# Changing a minibinder against DabB, variant by variant

The target is the DabB protein from Mongoliitalea.

Target sequence: MSSRRNFIRNVALGSTLVAMPHVTFAGRSEQPMIHQVFFWLNQEVDVQEFIQEAQILSRIDTVKRFYIGTPAATVERDVIDSSYSIACTFFFDSVADEQKYQVDPQHLAFIERNSNKWSKVVVYDFTI

Starting binder: HEVTEEEYKEALKYIELIIRVVAKIAEEFVDKGVEMSVEIEENDDAIEAYIDLKIGDEVLRIEAEYDFDEEEFSYHLDILELKNKIQEMLKSQ

Here is the predicted structure of the unmutated complex.
């Protein structure tokens, strides 16, 4: 049946999405990229348990490298922001592979189980 | 192309999962009056979910789709961003 809903047009109703679509695809989508995520965990959360839970993300097919840790004990300097609890670094072969990670059932399941454990998240995506 | 039972079940797994994730996040704000509703629409091309969060007088809509021809699941909002966005909308009211 070809009774098409106007789903595509409704996706454009979100002002944030309308403002960003063409900029998102302006980059070189076949370049390798790094996806860095910084979590501020709620005070009651066991950091080591959170790190253990996050290991499943490294098993997602498109994730080529995965590092997770806590702020390093370097000498304090004004340019260092060590206010986060957890830093994750993911290597992807492309932006398209990062998109596949975003929709992967294991990634979504991790969010479902753990989203109540952080109060803030910051993401940096950059090509290499 | 005729959608097989296996393809339909696979699509429902993704659609159900995004709905559960949004619901899990939204329940953190039930005491602030956030309400959730979902509309599922199906046709030969796709299963589409329209997930609405009523946040005060405003509605945040998350649109998700499993496209049978492309065999692709997608949604338009970064799920890590959702909690921040709910918090922003609550503060603006």
């Amino acid at each position: 049946m070809s009774s098409r809903r106007n789903f595509i047009r409704n996706v454009a109703l979100g002002s944030t999405l309308v403002a960003m679509p063409h900029v998102t695809f302006a980059g070189r989508s076949e370049q390798p990229m790094i996806h860095q995520v910084f979590f501020w965990l709620n005070q009651e959360v066991d950091v080591q348990e959170f790190i253990q839970e996050a290991q499943i993300l490294s098993r997602i097919d498109t994730v080529k490298r995965f590092y997770i840790g806590t702020p390093a004990a370097t000498v304090e300097r004004d340019v260092i922001d060590s206010s986060y609890s957890i830093a994750c670094t993911f290597f992807f072969d492309s932006v398209a592979d990062e998109q596949k990670y975003q929709v992967d059932p294991q990634h979504l399941a991790f969010i479902e189980r753990n989203s109540n454990k952080w109060s803030k998240v910051v993401v940096y995506d950059f090509t290499i | 192309h005729e959608v097989t039972e296996e393809e339909y079940k696979e699509a429902l797994k993704y659609i159900e999962l995004i709905i559960r994730v949004v619901a899990k996040i939204a329940e953190e704000f039930v005491d602030k009056g956030v309400e959730m509703s979902v509309e599922i629409e199906e046709n030969d091309d796709a299963i589409e979910a329209y997930i609405d969060l009523k946040i005060g007088d405003e509605v945040l809509r998350i649109e998700a789709e499993y496209d049978f021809d492309e065999e692709e699941f997608s949604y338009h909002l970064d799920i890590l961003e959702l909690k921040n966005k709910i918090q922003e909308m609550l503060k603006s009211q």

All structures and binding effects described here are computed predictions, not experimental findings.

## 1. E28R, D45E, F73V, Q87L

The binder with E28R, D45E, F73V and Q87L was predicted to fall far short of the starting design, which remained the working design. It could not be placed reliably on the target. Binder Glu28 had rested against target Asn116, and binder Phe73 against target Val103. A small valine may not reach as far as the ring did, but no single change could be blamed.

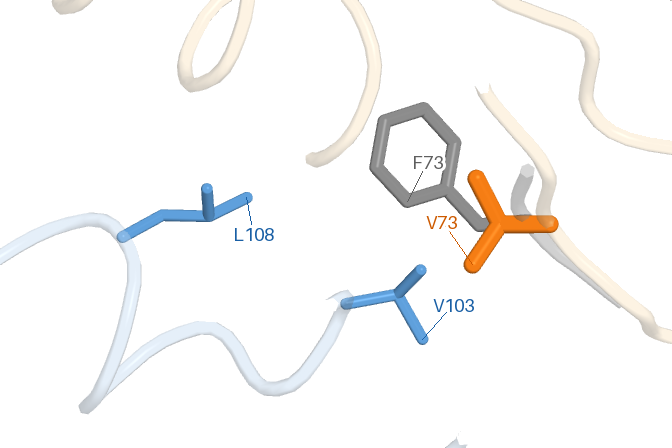
F73V laid onto the earlier pose near target Val103 and Leu108, with the old side chain gray, the new one orange and target residues blue. In every panel, a dashed line is a polar contact in that particular model; some don't hold up in repeat predictions, and the text doesn't count them.

## 2. E41V, N43T, Q87V

The E41V, N43T, Q87V variant was computed to be about as able to bind as the working design, and was not kept. The original polar side chains had only grazed the target, near its N-terminus and Ser119. Their replacements made no lasting contact, suggesting that those touches mattered little.

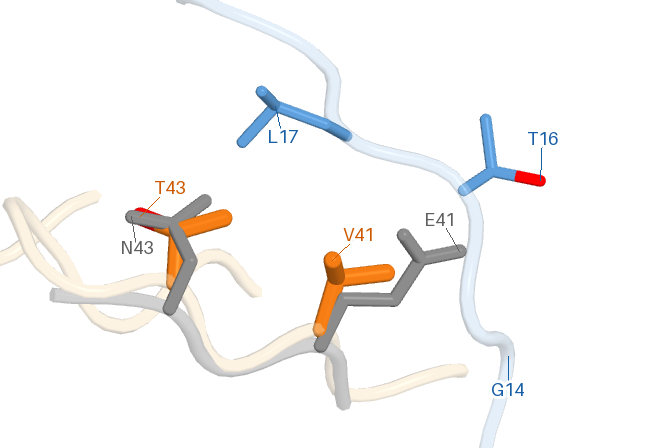
E41V and N43T near target Gly14, Thr16 and Leu17, with the old binder laid onto the new pose.

## 3. V21I, E63R

With V21I and E63R, predicted binding dropped steeply, and both were discarded. No dependable pose emerged. Binder Val21, on the first helix, had nestled against target Leu108, Ile111 and Glu112, while binder Glu63 had no regular partner. Isoleucine's extra carbon might have crowded that site, although the charge reversal could also have contributed.

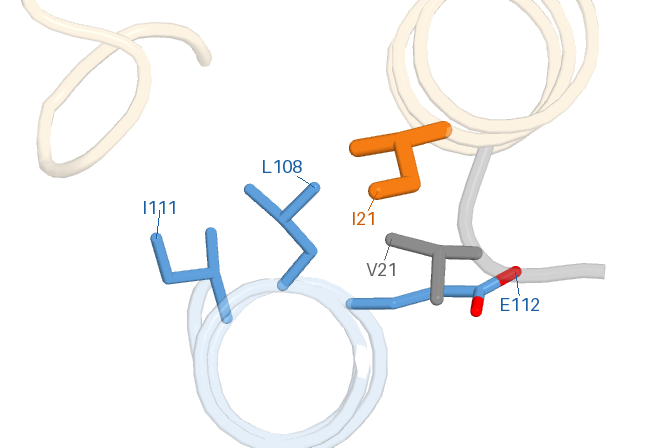
V21I beside target Leu108, Ile111 and Glu112.

## 4. R20E, S74Y

R20E and S74Y badly hurt modelled binding, left the pose uncertain and were rejected. Binder Arg20 had formed a salt bridge with target Glu112, so glutamate probably replaced attraction with repulsion. Tyrosine also added bulk where binder Ser74 had just brushed target Val103.

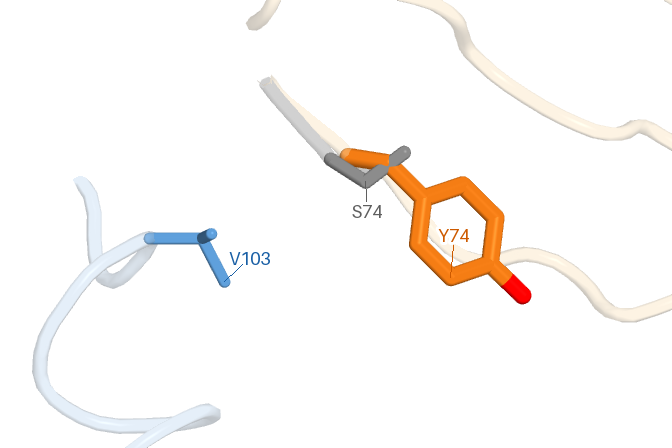
S74Y laid onto the earlier pose near target Val103.

## 5. N43D, I79L

The binder with N43D and I79L was predicted to outbind the working design, and replaced it. On the binder's second helix, Leu79 lay against target Ile111 as isoleucine had, while Asp43 gave up faint contacts with the target's N-terminus. The binder shifted, but these contacts did not explain the gain.

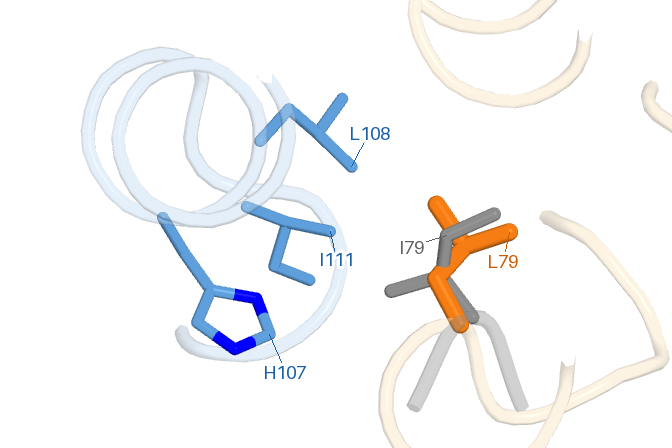
I79L beside target His107, Leu108 and Ile111.

## 6. H1Y, L17V

The H1Y, L17V variant was expected to be far less able to bind, and was set aside without a credible pose. Binder His1 had no persistent contact, whereas binder Leu17 had covered target Pro105 and Leu108. The likelier cause was therefore valine being too short for that hydrophobic patch.

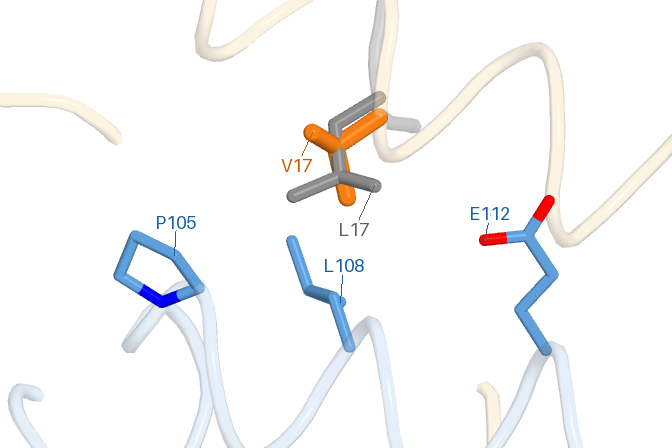
L17V laid onto the earlier pose near target Pro105, Leu108 and Glu112.

## 7. I25L, F68Y, D69E, L80F

Predicted binding went down sharply with I25L, F68Y, D69E and L80F, so none was kept. The model settled on no clear arrangement. Binder Leu80 had fitted among target Val37, Phe39, Ile111 and Trp118, a hydrophobic pocket that a rigid ring may overfill. Binder Ile25 had met target Ser115, and the two loop positions had no consistent contact.

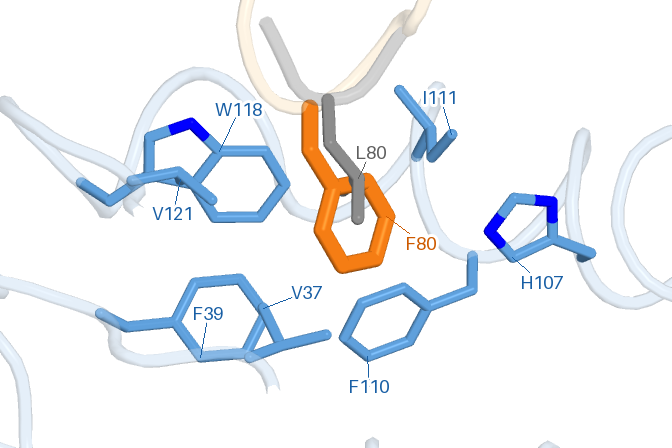
L80F laid onto the earlier pose among target Val37, Phe39, Ile111 and Trp118.

## 8. E28Q, D45Y, D78P

E28Q, D45Y and D78P together helped computed binding and entered the working design. Binder Gln28 stayed against target Asn116 and added a hydrogen bond to Ser115, plausibly because an amide can donate as well as accept. Binder Tyr45 had no fixed partner, and Pro78 only skimmed target Gln102.

As the pose moved, binder Ile18 reached target Leu108, and binder Val59 met target Leu17 and made a backbone hydrogen bond with target Val18. Binder Leu80 left target Val37. The credit could not be assigned to one change.

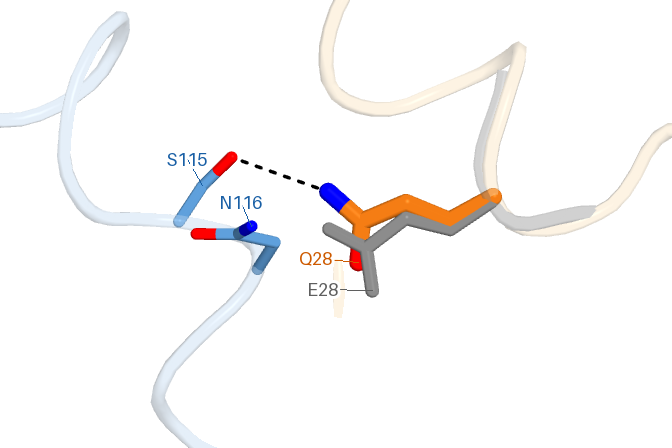
E28Q beside target Ser115 and Asn116, with the old binder laid onto the new pose.

## 9. L17W, E39L, D67Y, L80E

The binder with L17W, E39L, D67Y and L80E greatly underperformed the working design in prediction, had no trustworthy pose and was dropped. Glutamate at binder position 80 would bury a charge among target Phe39, Ile111, Trp118 and Val121, which is usually costly. Tryptophan may also have been too bulky over target Pro105 and Leu108, and binder Glu39's contact with target Ile8 was disturbed too.

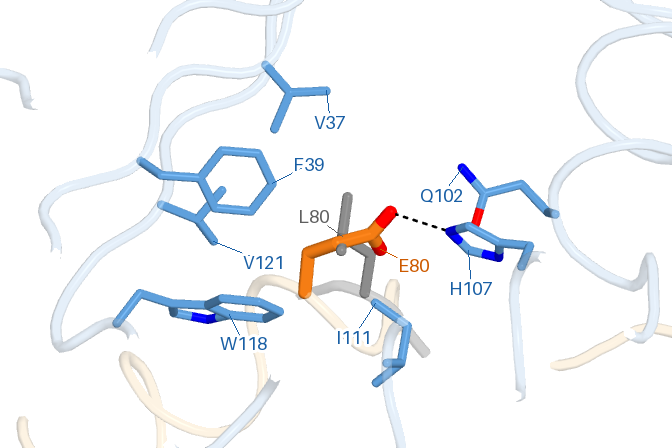
L80E among target Phe39, Ile111, Trp118 and Val121.

## 10. H76G, L80I, E81L, M89L

The H76G, L80I, E81L, M89L variant was predicted to bind better and became the working design. Binder Ile80 still occupied the pocket of target Phe39, Ile111 and Trp118, though it lost Val121. Binder Leu81 lightly met target Val121 and Val123, where a hydrocarbon may suit better than a charge. Binder Gly76 loosened a contact with target His22, and Leu89 gave up one with target Val18. The gain belonged to the set, and the contacts did not clearly account for it.

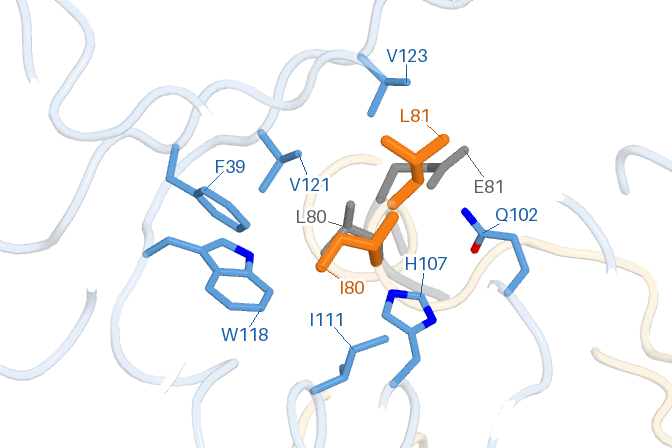
L80I and E81L near target Phe39, Ile111, Trp118, Val121 and Val123.

## 11. V21L, E70L, Y75E, L79A

With V21L, E70L, Y75E and L79A, modelled binding went down, and the working design stood. Binder Leu21 kept valine's partners, and Ala79, like leucine by this stage, only grazed the target. The clearest loss was on the binder's fourth strand: Glu75 still touched target Val103 but lacked tyrosine's hydrogen bond to the Gln102 backbone. That may have driven the decline.

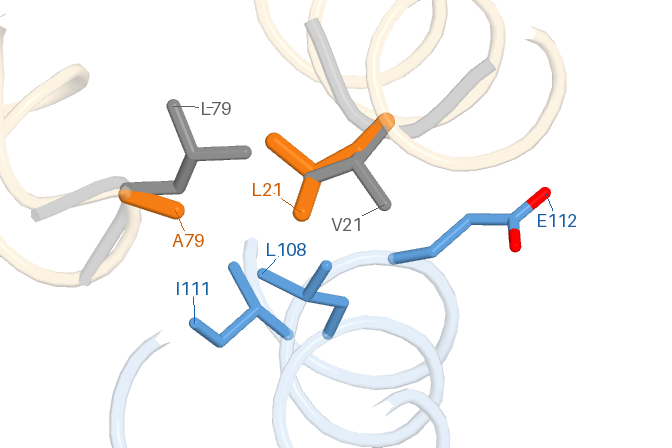
V21L and L79A beside target Leu108, Ile111 and Glu112.

## 12. Y45R, I62L, E65D, K83E

Y45R, I62L, E65D and K83E hurt predicted binding severely and were not adopted. Binder Lys83 had lain against target Trp118 and hydrogen-bonded to the backbones of Ser115 and Trp118. Glu83 retained only a hydrogen bond to Trp118. Lysine can donate to backbone carbonyls and a carboxylate cannot, which suggests a cause. New contacts between the binder and target Phe7, Arg9 and Val11 evidently did not compensate.

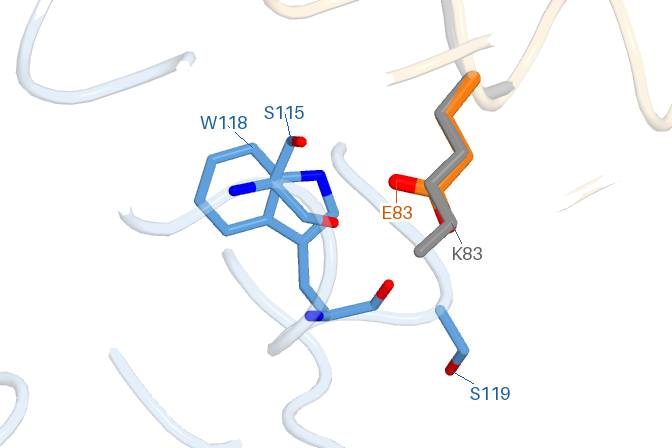
K83E near target Ser115, Trp118 and Ser119, with the old binder laid onto the new pose.

## 13. K24N, Y45H, E63W, L79F

The binder with K24N, Y45H, E63W and L79F was computed to trail the working design by a wide margin, and was discarded. Binder Trp63 gained contact with target His22, and Phe79 with target Leu108, but the pose shifted and binder Tyr75 lost its hydrogen bond to the target Gln102 backbone. Binder Asn24 still touched target Glu112, without lysine's complementary charge. Added packing did not guarantee improvement.

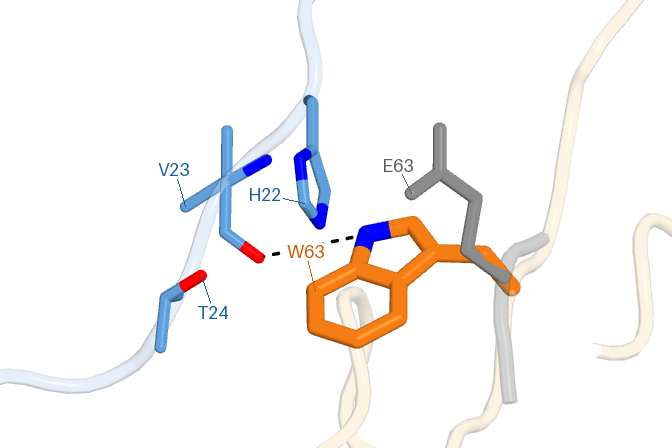
E63W near target His22, Val23 and Thr24, with the old binder laid onto the new pose.

## 14. I25K, Y45F

The I25K, Y45F variant was expected to bind much more weakly, and was rejected with its placement unresolved. Binder Ile25 had sat against target Ser115, whereas Tyr45 had no stable contact. Losing isoleucine's compact, branched shape was therefore the more plausible cause.

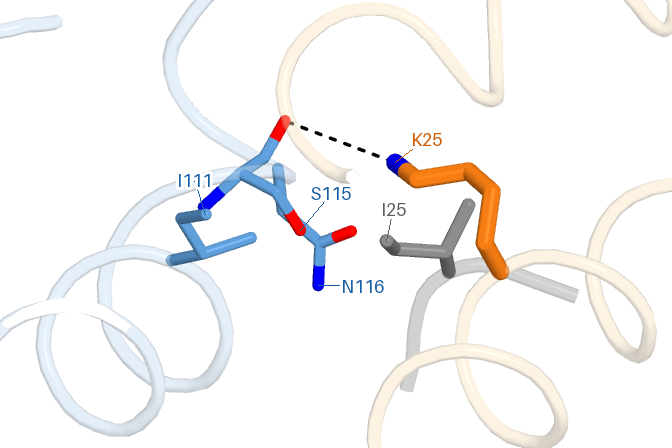
I25K near target Ile111, Ser115 and Asn116.

## 15. V21I

With V21I alone, predicted binding fell heavily, so valine stayed. Binder Ile21 touched target Leu108 and Glu112 but no longer Ile111, and binder Leu17 came away from target Pro105. A new hydrogen bond from binder Lys24 to the target Glu112 backbone did not make up for this. One extra carbon apparently unseated the helix, which could also explain variant 3.

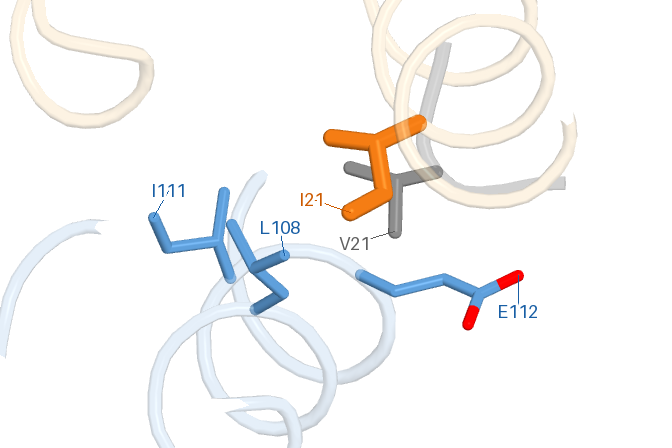
V21I against target Leu108, Ile111 and Glu112.

## 16. Q28R, E48L, R61Q, E65R

Q28R, E48L, R61Q and E65R greatly hurt modelled binding and were left behind. Binder Arg28 preserved glutamine's contacts with target Ser115 and Asn116, and the strand changes involved faint contacts at most. The losses lay elsewhere: binder Ile80 traded target Ile111 for Val121, while binder Lys83 and Gln87 lost hydrogen bonds to the backbones of target Ser115 and Ser119, respectively. Which change moved the second helix was unclear.

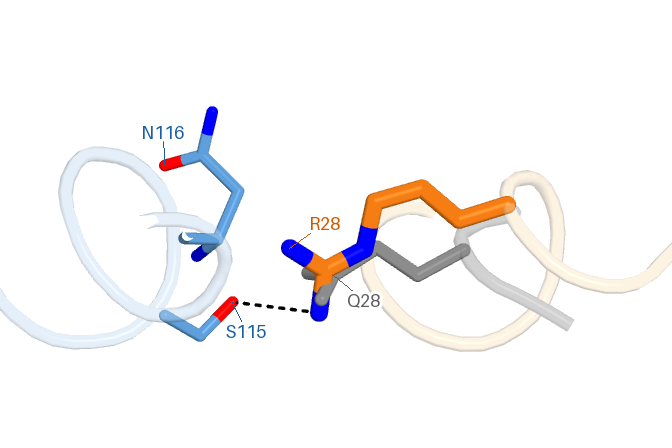
Q28R beside target Ser115 and Asn116.

## 17. L77P

The binder with L77P was predicted to outbind the working design, and took its place. This loop residue had brushed target Met20, and as proline it made no lasting contact. In the adjusted pose, however, binder Tyr75 gained a further hydrogen bond to target Gln102. Proline restricts the backbone, so it may have helped hold the nearby tyrosine in position.

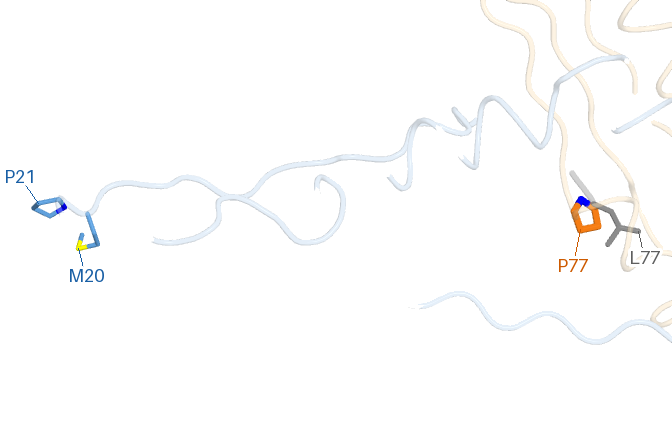
L77P near target Met20 and Pro21.

## 18. V21S, I80L

The V21S, I80L variant was computed to be far less able to bind, and was not kept. Binder Ser21 hydrogen-bonded to the target Leu108 backbone but surrendered valine's packing, and binder Ile18 also lost target Leu108. Binder Leu80 touched more of its pocket, adding target Val37 and Val121. Since leucine had served there in earlier working designs, the small, polar serine was the likelier culprit.

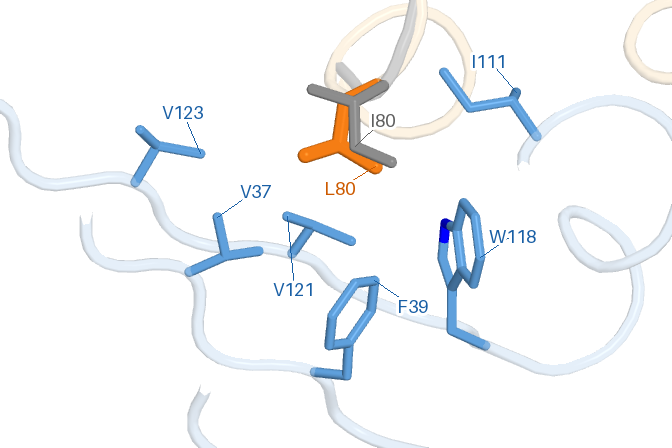
I80L among target Val37, Phe39, Ile111, Trp118 and Val121, with the old binder laid onto the new pose.

## What the predictions favor against DabB

The best design was variant 17, predicted to bind far better than the start and with a confidently modelled interface. It carried N43D, I79L, E28Q, D45Y, D78P, H76G, L80I, E81L, M89L and L77P.

Final binder: HEVTEEEYKEALKYIELIIRVVAKIAEQFVDKGVEMSVEIEEDDYAIEAYIDLKIGDEVLRIEAEYDFDEEEFSYGPPLILLKNKIQELLKSQ

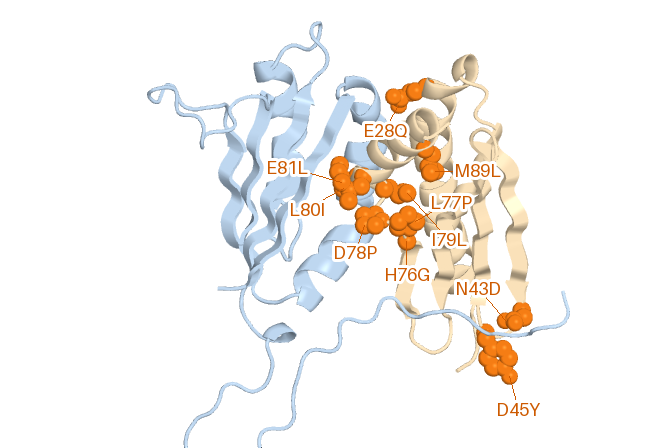
The final complex, with the target pale blue, the binder pale orange and side chains differing from the start as orange spheres.

The predictions favored a close hydrophobic fit along the target's helical surface. Binder Tyr14, Leu17 and Ile18 covered the patch formed by target Pro105 and Leu108, and binder Ile25 met target Ser115. Binder position 21 appeared to need valine's size against target Leu108, Ile111 and Glu112. Binder position 80 suited isoleucine or leucine in the pocket of target Phe39, Ile111 and Trp118, with binder Leu81 alongside on target Val121.

Around this core, the models favored positive binder residues at 20 and 24 facing target Glu112, glutamine at 28 for target Ser115, and lysine at 83 for the backbones of target Ser115 and Trp118. Binder Phe73 and Tyr75 covered target Val103, with the tyrosine bonding to target Gln102, seemingly aided by binder Pro77. In the final model, binder Asn84 also bonded to the target Val121 backbone, and binder Tyr45, Glu63, Glu65 and Asp67 engaged target Arg4, Arg5 and Phe7, though no variant isolated the value of these contacts.

The predictions argued most directly against isoleucine at binder position 21. More tentatively, because other changes came with them, they disfavored serine there, resizing Leu17, replacing Ile25 or Tyr75, arginine at 28, a ring or charge at 80, and reversing the charge at 20 or 83.